# Designing a minibinder for a metalloendopeptidase

Our target was a metalloendopeptidase from Osteoglossocephalai.

Target sequence: MDPALILGLLSMAVRSCASPVQNSPAVDGGQAGIKRQFAEQLLGLRDVTAMDKILETNSWRGGHARLPLREGDIAQLPGTGPRSAIACPGNSCLWPKAVDGFVYVPYRLSPEYVDMDRITIELGILDISSRTCVKFVPRTHEDDFLDIQPHSGCWSYLGRTGGAQTLSLQSPGCMWSGVVSHELMHALGFVHEQSRSDRNRYVTIKWENIVEGQEHNFKKYETNNLKTPYDYGSIMHYGRYAFSEDGDPTIVPKPDPRTPIGQRDGPSATDLHKINLLYNCGEQRLSSVSSFSGHSAQWSTIALDTQPLSTLIW

Starting binder: SEDEEEKEFKKKAFKKLMKQMKKVYMRFKKIKAKGSENAEEELKKAVKEFKKAEKEAFDFLFN

Every structure here, and every verdict on how a mutation affected binding, was computed rather than measured.

## The ends of the binder

Trial 1 was Asp59Gln+Leu61Ser, late in the binder's helix 2. Asp59 had formed a salt bridge with target Arg264, and Leu61 had rested against target Ala13 and Trp176. Predicted affinity increased, and both mutations were kept. In a shifted pose, Gln59 only grazed Arg264, while Ser61 stayed against Trp176 and hydrogen-bonded to target Lys53. A small polar side chain may suit that spot, though we cannot divide the credit.

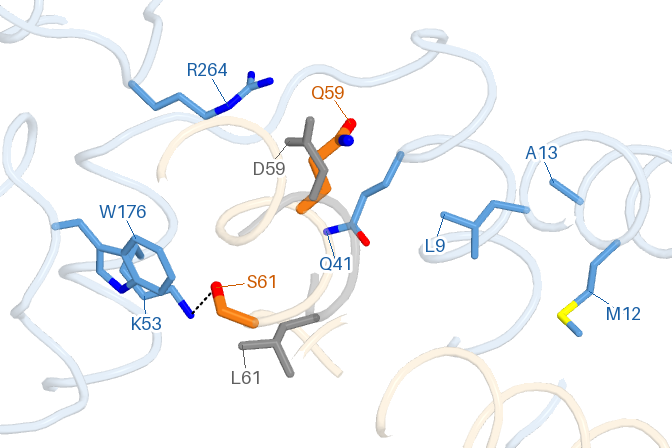
Asp59Gln+Leu61Ser near target Lys53, Trp176 and Arg264, with old side chains gray, new ones orange and target residues blue. Only one of the repeated predictions is pictured each time, with dashes for its possible hydrogen bonds; only those that persist from model to model count as bonds in the text.

Trial 2 was Glu6Arg+Phe58Trp. Glu6, in helix 1, had touched target Met12 and Phe38; Phe58, in helix 2, had sat among target Val48, Lys53, Trp176 and Arg264. Predicted binding was about level with the best design so far, so neither was kept. Arg6 hydrogen-bonded to target Ser16, and Trp58 to the backbone of Val48. The site apparently had room for a larger ring, but extra contacts brought no net gain.

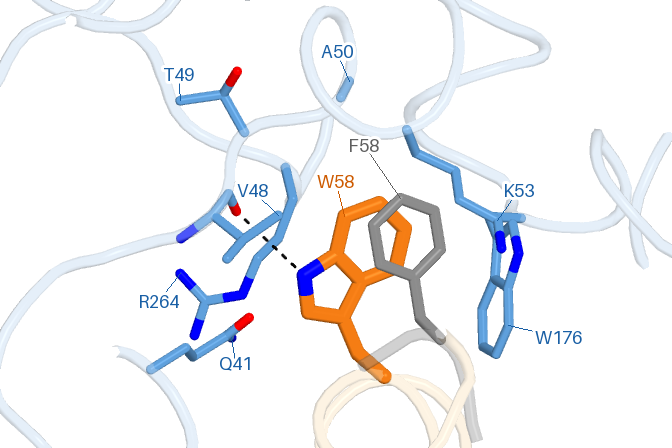
Phe58Trp among target Val48, Lys53, Trp176 and Arg264.

In trial 3, Asp3Glu lengthened a helix 1 side chain that had touched target Lys35. The modelled interaction was essentially unchanged, and Asp3 stayed. Glu3 found no lasting partner, suggesting that the contact mattered little.

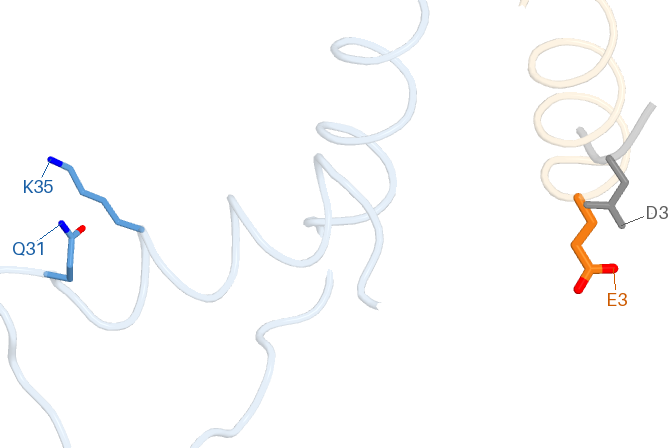
Asp3Glu with target Gln31 and Lys35.

## Along the two helices

Trial 4, Phe28Met, takes us further along helix 1, where the ring had leaned on target Ile119. Predicted binding was much stronger, and this became the best design so far. Met28 only brushed Ile119, but binder Lys32 gained a hydrogen bond to the backbone of target Trp314. Perhaps the flexible side chain let this region settle better; the contacts hardly explain so large a gain.

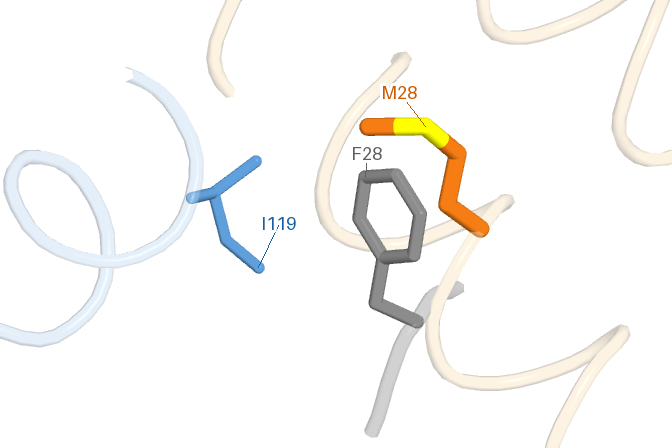
Phe28Met beside target Ile119.

Trial 5 was Lys51Leu+Glu54Lys, in helix 2. Lys51 had made a salt bridge with target Asp127. Glu54 had lain against target Trp176 and hydrogen-bonded to the side chain and backbone of target Ser177. The calculation strongly disfavored the pair, and it was dropped. The binder could no longer be placed reliably. Leucine cannot form a salt bridge and charged lysine cannot accept hydrogen bonds, so either loss could have been responsible.

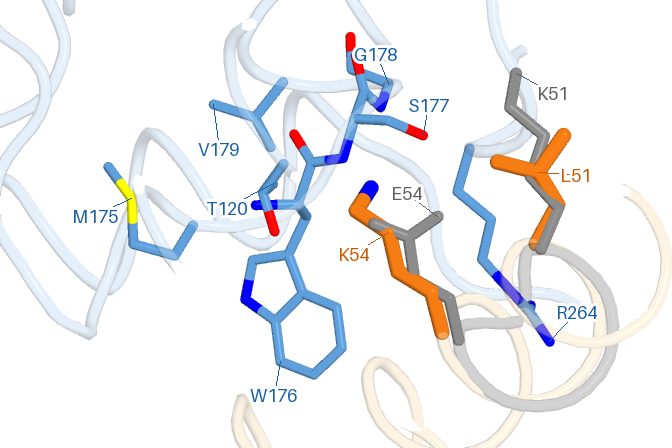
Lys51Leu+Glu54Lys laid onto the earlier pose, near target Trp176, Ser177 and Arg264.

Trial 6, Lys44Ile+Gln59Asn, changed light contacts on helix 2: Lys44 with target Leu309, and Gln59 with target Gln41, Val48 and Arg264. Predicted affinity decreased, and both were discarded. Yet Ile44 nestled against Leu309, and Asn59 hydrogen-bonded to Arg264. The cost may have lain elsewhere, since binder Lys16 lost its salt bridge to target Asp2.

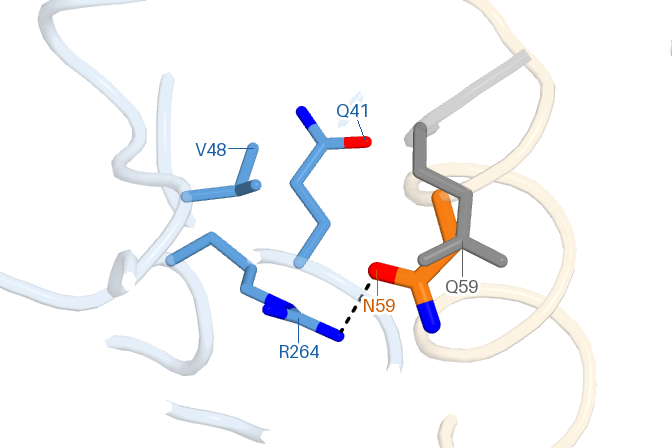
Gln59Asn with target Gln41, Val48 and Arg264.

Trial 7 was Phe9Trp+Phe50Leu. Phe9, in helix 1, had contacted target Gly8, Leu9 and Met12; Phe50, in helix 2, had spanned target Met116 and Leu123. The modelled interaction got much weaker, so both phenylalanines stayed. The binder moved, Trp9 had no stable contact, and Leu50 reached only Leu123. Lost hydrophobic packing at either site was a plausible cause.

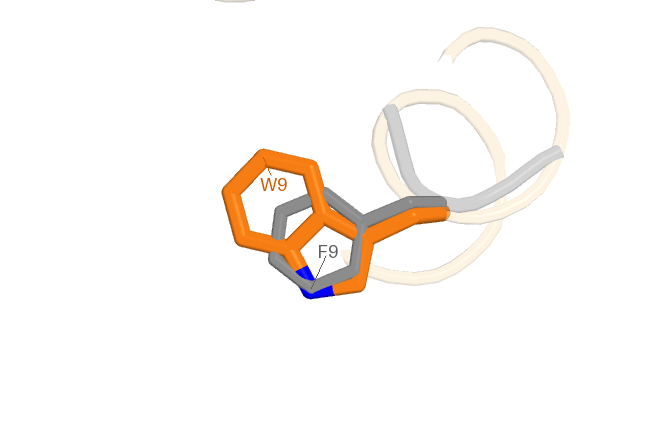
Phe9Trp, with the old binder laid onto the new pose and no target residue near enough to draw.

Trial 8 was Asp3His+Gln59Asn. Asp3 by now had no regular partner, while Gln59 skimmed target Gln41, Val48 and Arg264. Predicted binding was weaker, and neither was adopted. His3 stayed free, Asn59 again bonded to Arg264, and the pose shifted, breaking salt bridges from helix 1. Asparagine, shorter than glutamine and shared with trial 6, was the likelier cause, though never tested alone.

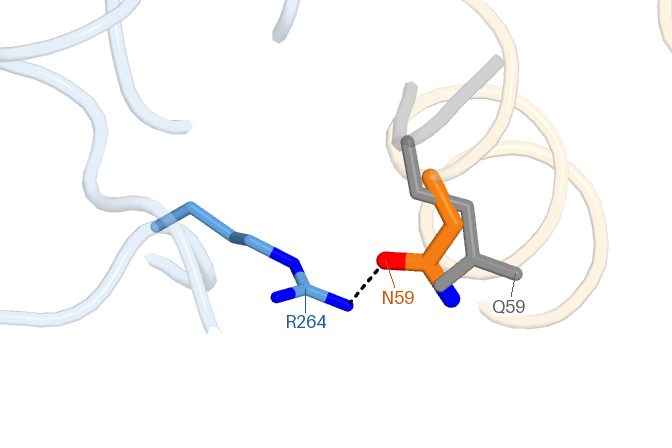
Gln59Asn by target Arg264, with the old binder laid onto the new pose.

Trial 9 was Lys32Trp+Phe58Leu. Lys32, in helix 1, had bonded to target Trp314, and Phe58 had touched target Val48, Thr49, Lys53, Trp176 and Arg264. This pair was disfavored by the calculation and set aside. In an altered pose, Trp32 found hydrophobic partners, including target Trp299 and Leu304, but Leu58 lost Thr49 and Lys53. Leucine may have underfilled its site, or the lysine's hydrogen bond may have been missed.

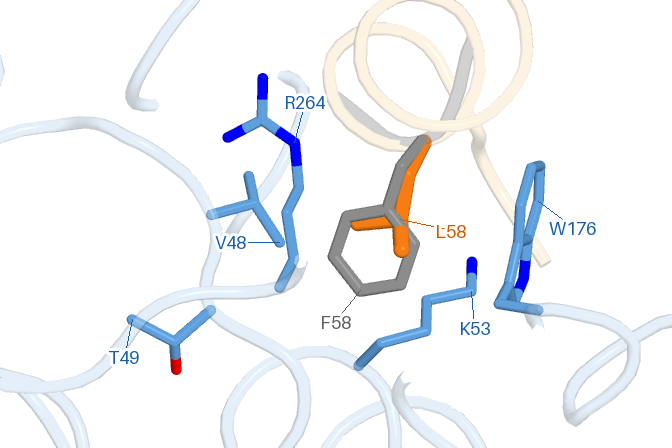
Phe58Leu amid target Val48, Lys53, Trp176 and Arg264, with the old binder laid onto the new pose.

Trial 10, Ala57Tyr, enlarged a helix 2 residue that had sat against target Trp176. Predicted affinity decreased sharply, and alanine stayed. Tyr57 made no lasting contact, and the binder shifted. We can infer that a spot suited to a methyl group could not take a ring.

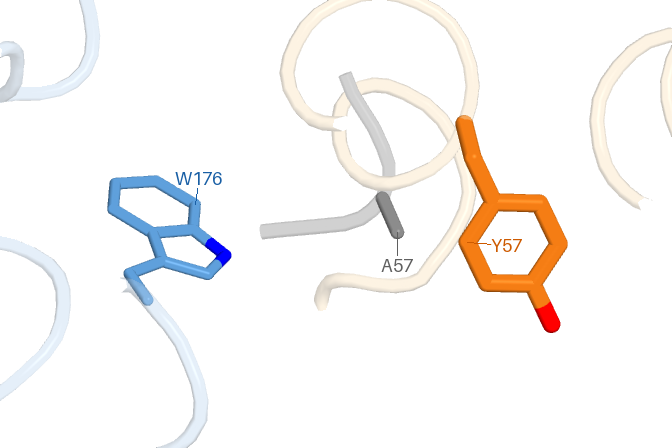
Ala57Tyr next to target Trp176.

Trial 11 was Phe9Asn+Glu40Gln. Phe9 had lain on target Gly8, Leu9 and Met12, and Glu40, in helix 2, on target Pro308. Predicted binding hardly changed, and the best design so far stood. The pose moved, and neither new residue held onto the target. So Phe9 looked dispensable, which turns our suspicion in trial 7 toward Phe50Leu.

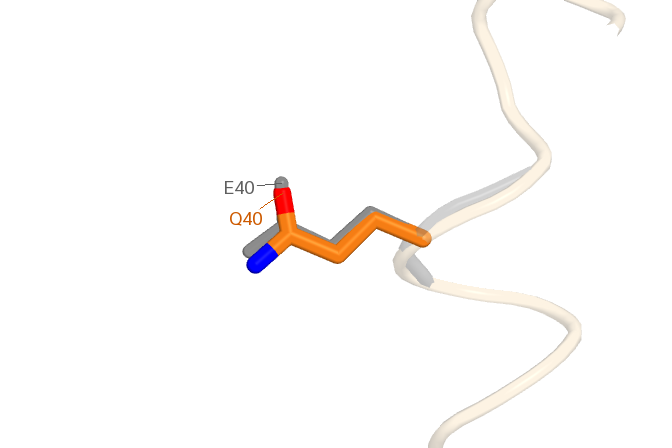
Glu40Gln, with the old binder laid onto the new pose and no target residue within drawing range.

Trial 12 was Lys10Ala+Gln59Asp. Lys10, in helix 1, had touched target Phe38, and Gln59 had grazed target Gln41, Val48 and Arg264. The modelled interaction got far weaker, and the pair was rejected. Asp59 restored the original salt bridge to Arg264, but Ala10 lost Phe38 and the pose changed. Like asparagine, a short aspartate engaging Arg264 may have pulled the binder out of position, although losing Lys10 could also have mattered.

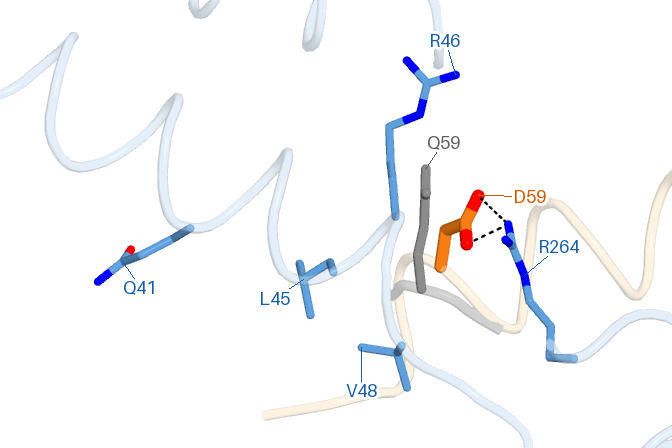
Gln59Asp near target Gln41, Arg46, Val48 and Arg264.

## Around the target's Trp176 and Ser177

Trial 13 was Glu54Tyr+Ser61Asp. Both old residues had touched target Trp176, with Glu54 hydrogen-bonding to target Ser177 and Ser61 to target Lys53. Predicted binding was far weaker, and neither was retained. No dependable pose emerged, so we can only guess that bulky tyrosine disrupted the bonds to Ser177, or that aspartate fitted poorly beside Trp176.

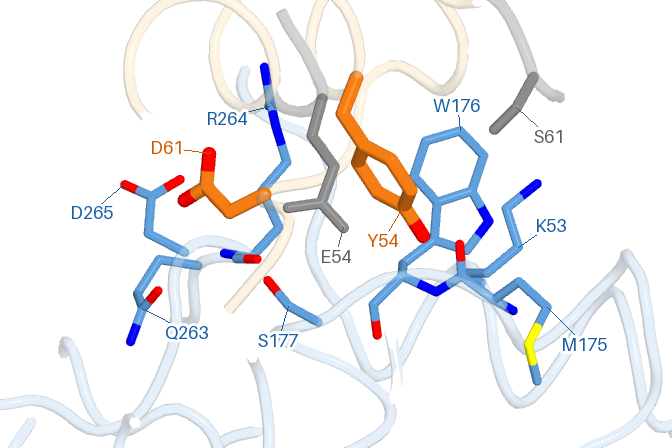
Glu54Tyr+Ser61Asp laid onto the earlier pose, near target Lys53, Trp176 and Ser177.

Trial 14 was Lys16Val+Glu54Ser. Lys16, in helix 1, had paired with target Asp2, and Glu54 with target Ser177. The calculation heavily disfavored this variant, and it was dropped. In a shifted pose, Val16 met target Leu9 and Met12, while Ser54 merely brushed target Thr120 and Met175. Serine was probably too short to replace glutamate's bonds. Every variant lacking Glu54 had fared badly, though each carried a second mutation.

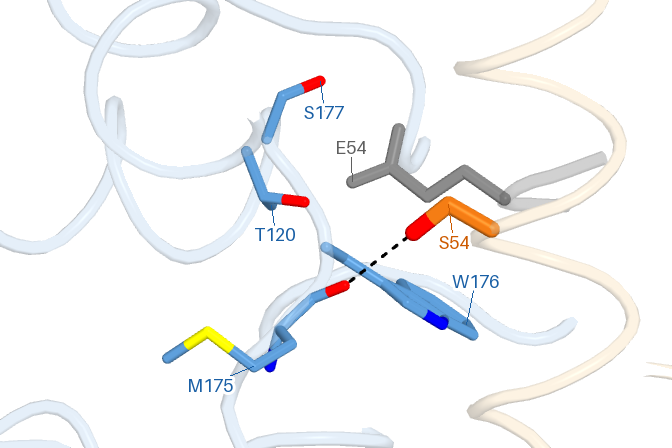
Glu54Ser with target Thr120, Met175, Trp176 and Ser177.

## Facing the target's Met116 and Ile119

Trial 15 was Tyr25Leu+Ala53Leu. Tyr25, in helix 1, had rested on target Asp115 and Ile119; Ala53, in helix 2, had no consistent target contact. The modelled interaction got stronger, and both were carried forward. Leu25 kept those partners and added target Met116 and Trp314, while binder Phe50 regained Ile119. Leucine may have fitted this largely hydrophobic patch better, though Leu53, still off the target, could have helped indirectly.

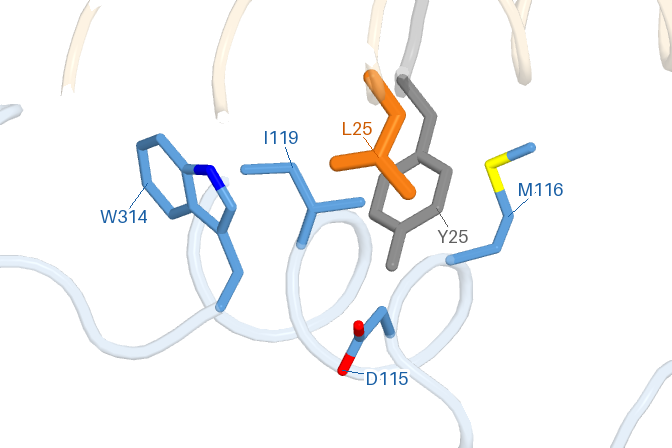
Tyr25Leu among target Asp115, Met116, Ile119 and Trp314.

Trial 16 was Lys44Val+Phe50Leu. Lys44 now had a salt bridge with target Asp305 and touched target Leu309; Phe50 covered target Met116, Ile119 and Leu123. Predicted affinity decreased greatly, and neither was kept. The binder shifted, Val44 held only Leu309, and Leu50 again missed Met116. The ring's reach probably mattered, and the lost salt bridge may have added to the cost.

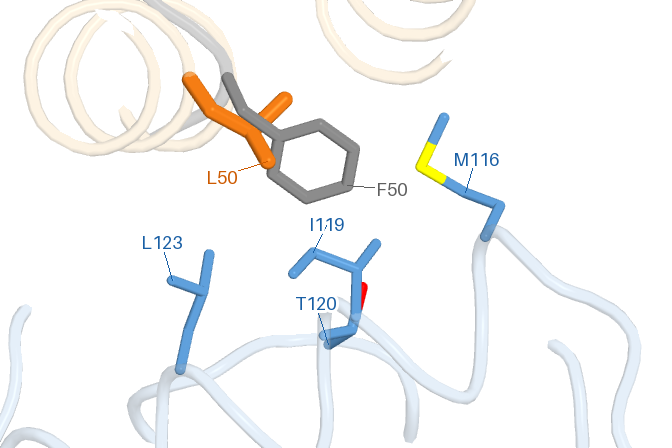
Phe50Leu facing target Met116, Ile119 and Leu123.

Trial 17, Lys22Gln, changed a helix 1 residue lying against target Met116. Predicted binding stayed about the same, so Lys22 remained. Gln22 made the same contact, which apparently did not need a charge.

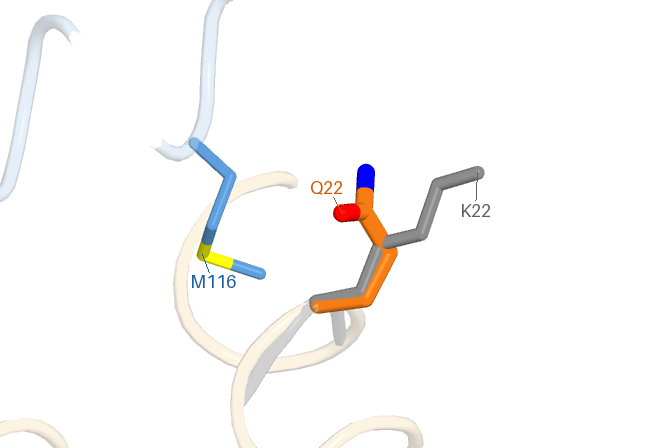
Lys22Gln beside target Met116, with the old binder laid onto the new pose.

## The whole interface

The overall best design came from trial 15. It carried Tyr25Leu+Phe28Met+Ala53Leu+Asp59Gln+Leu61Ser, and its predicted binding was far stronger than the starting binder's.

Final sequence: SEDEEEKEFKKKAFKKLMKQMKKVLMRMKKIKAKGSENAEEELKKAVKEFKKLEKEAFQFSFN

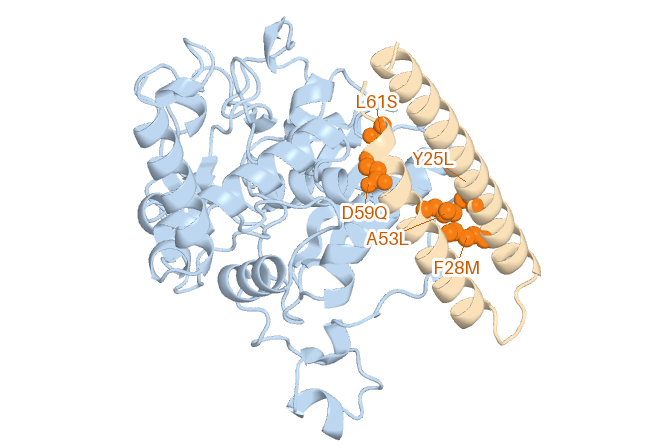
The final complex, with the target pale blue, the binder pale orange and the mutated side chains as orange spheres.

So what did this target want? Around its Trp176 and Ser177, the predictions favored a binder with a hydrogen-bonding glutamate at 54, a small residue at 57, an aromatic ring at 58, and glutamine at 59 together with serine at 61. Against the target's Met116, Ile119 and Leu123, they favored phenylalanine at 50 and nonaromatic hydrophobic side chains at 25 and 28. Binder Lys44 and Lys51 supplied salt bridges to target Asp305 and Asp127, while positions 3 and 22 tolerated modest changes.

The predictions disfavored bulk at 57, and variants that replaced Glu54, shortened Gln59, or put leucine at 50 or 58. Among these preferences, only those at 28 and 57 rested on single mutations; the others we inferred from pairs.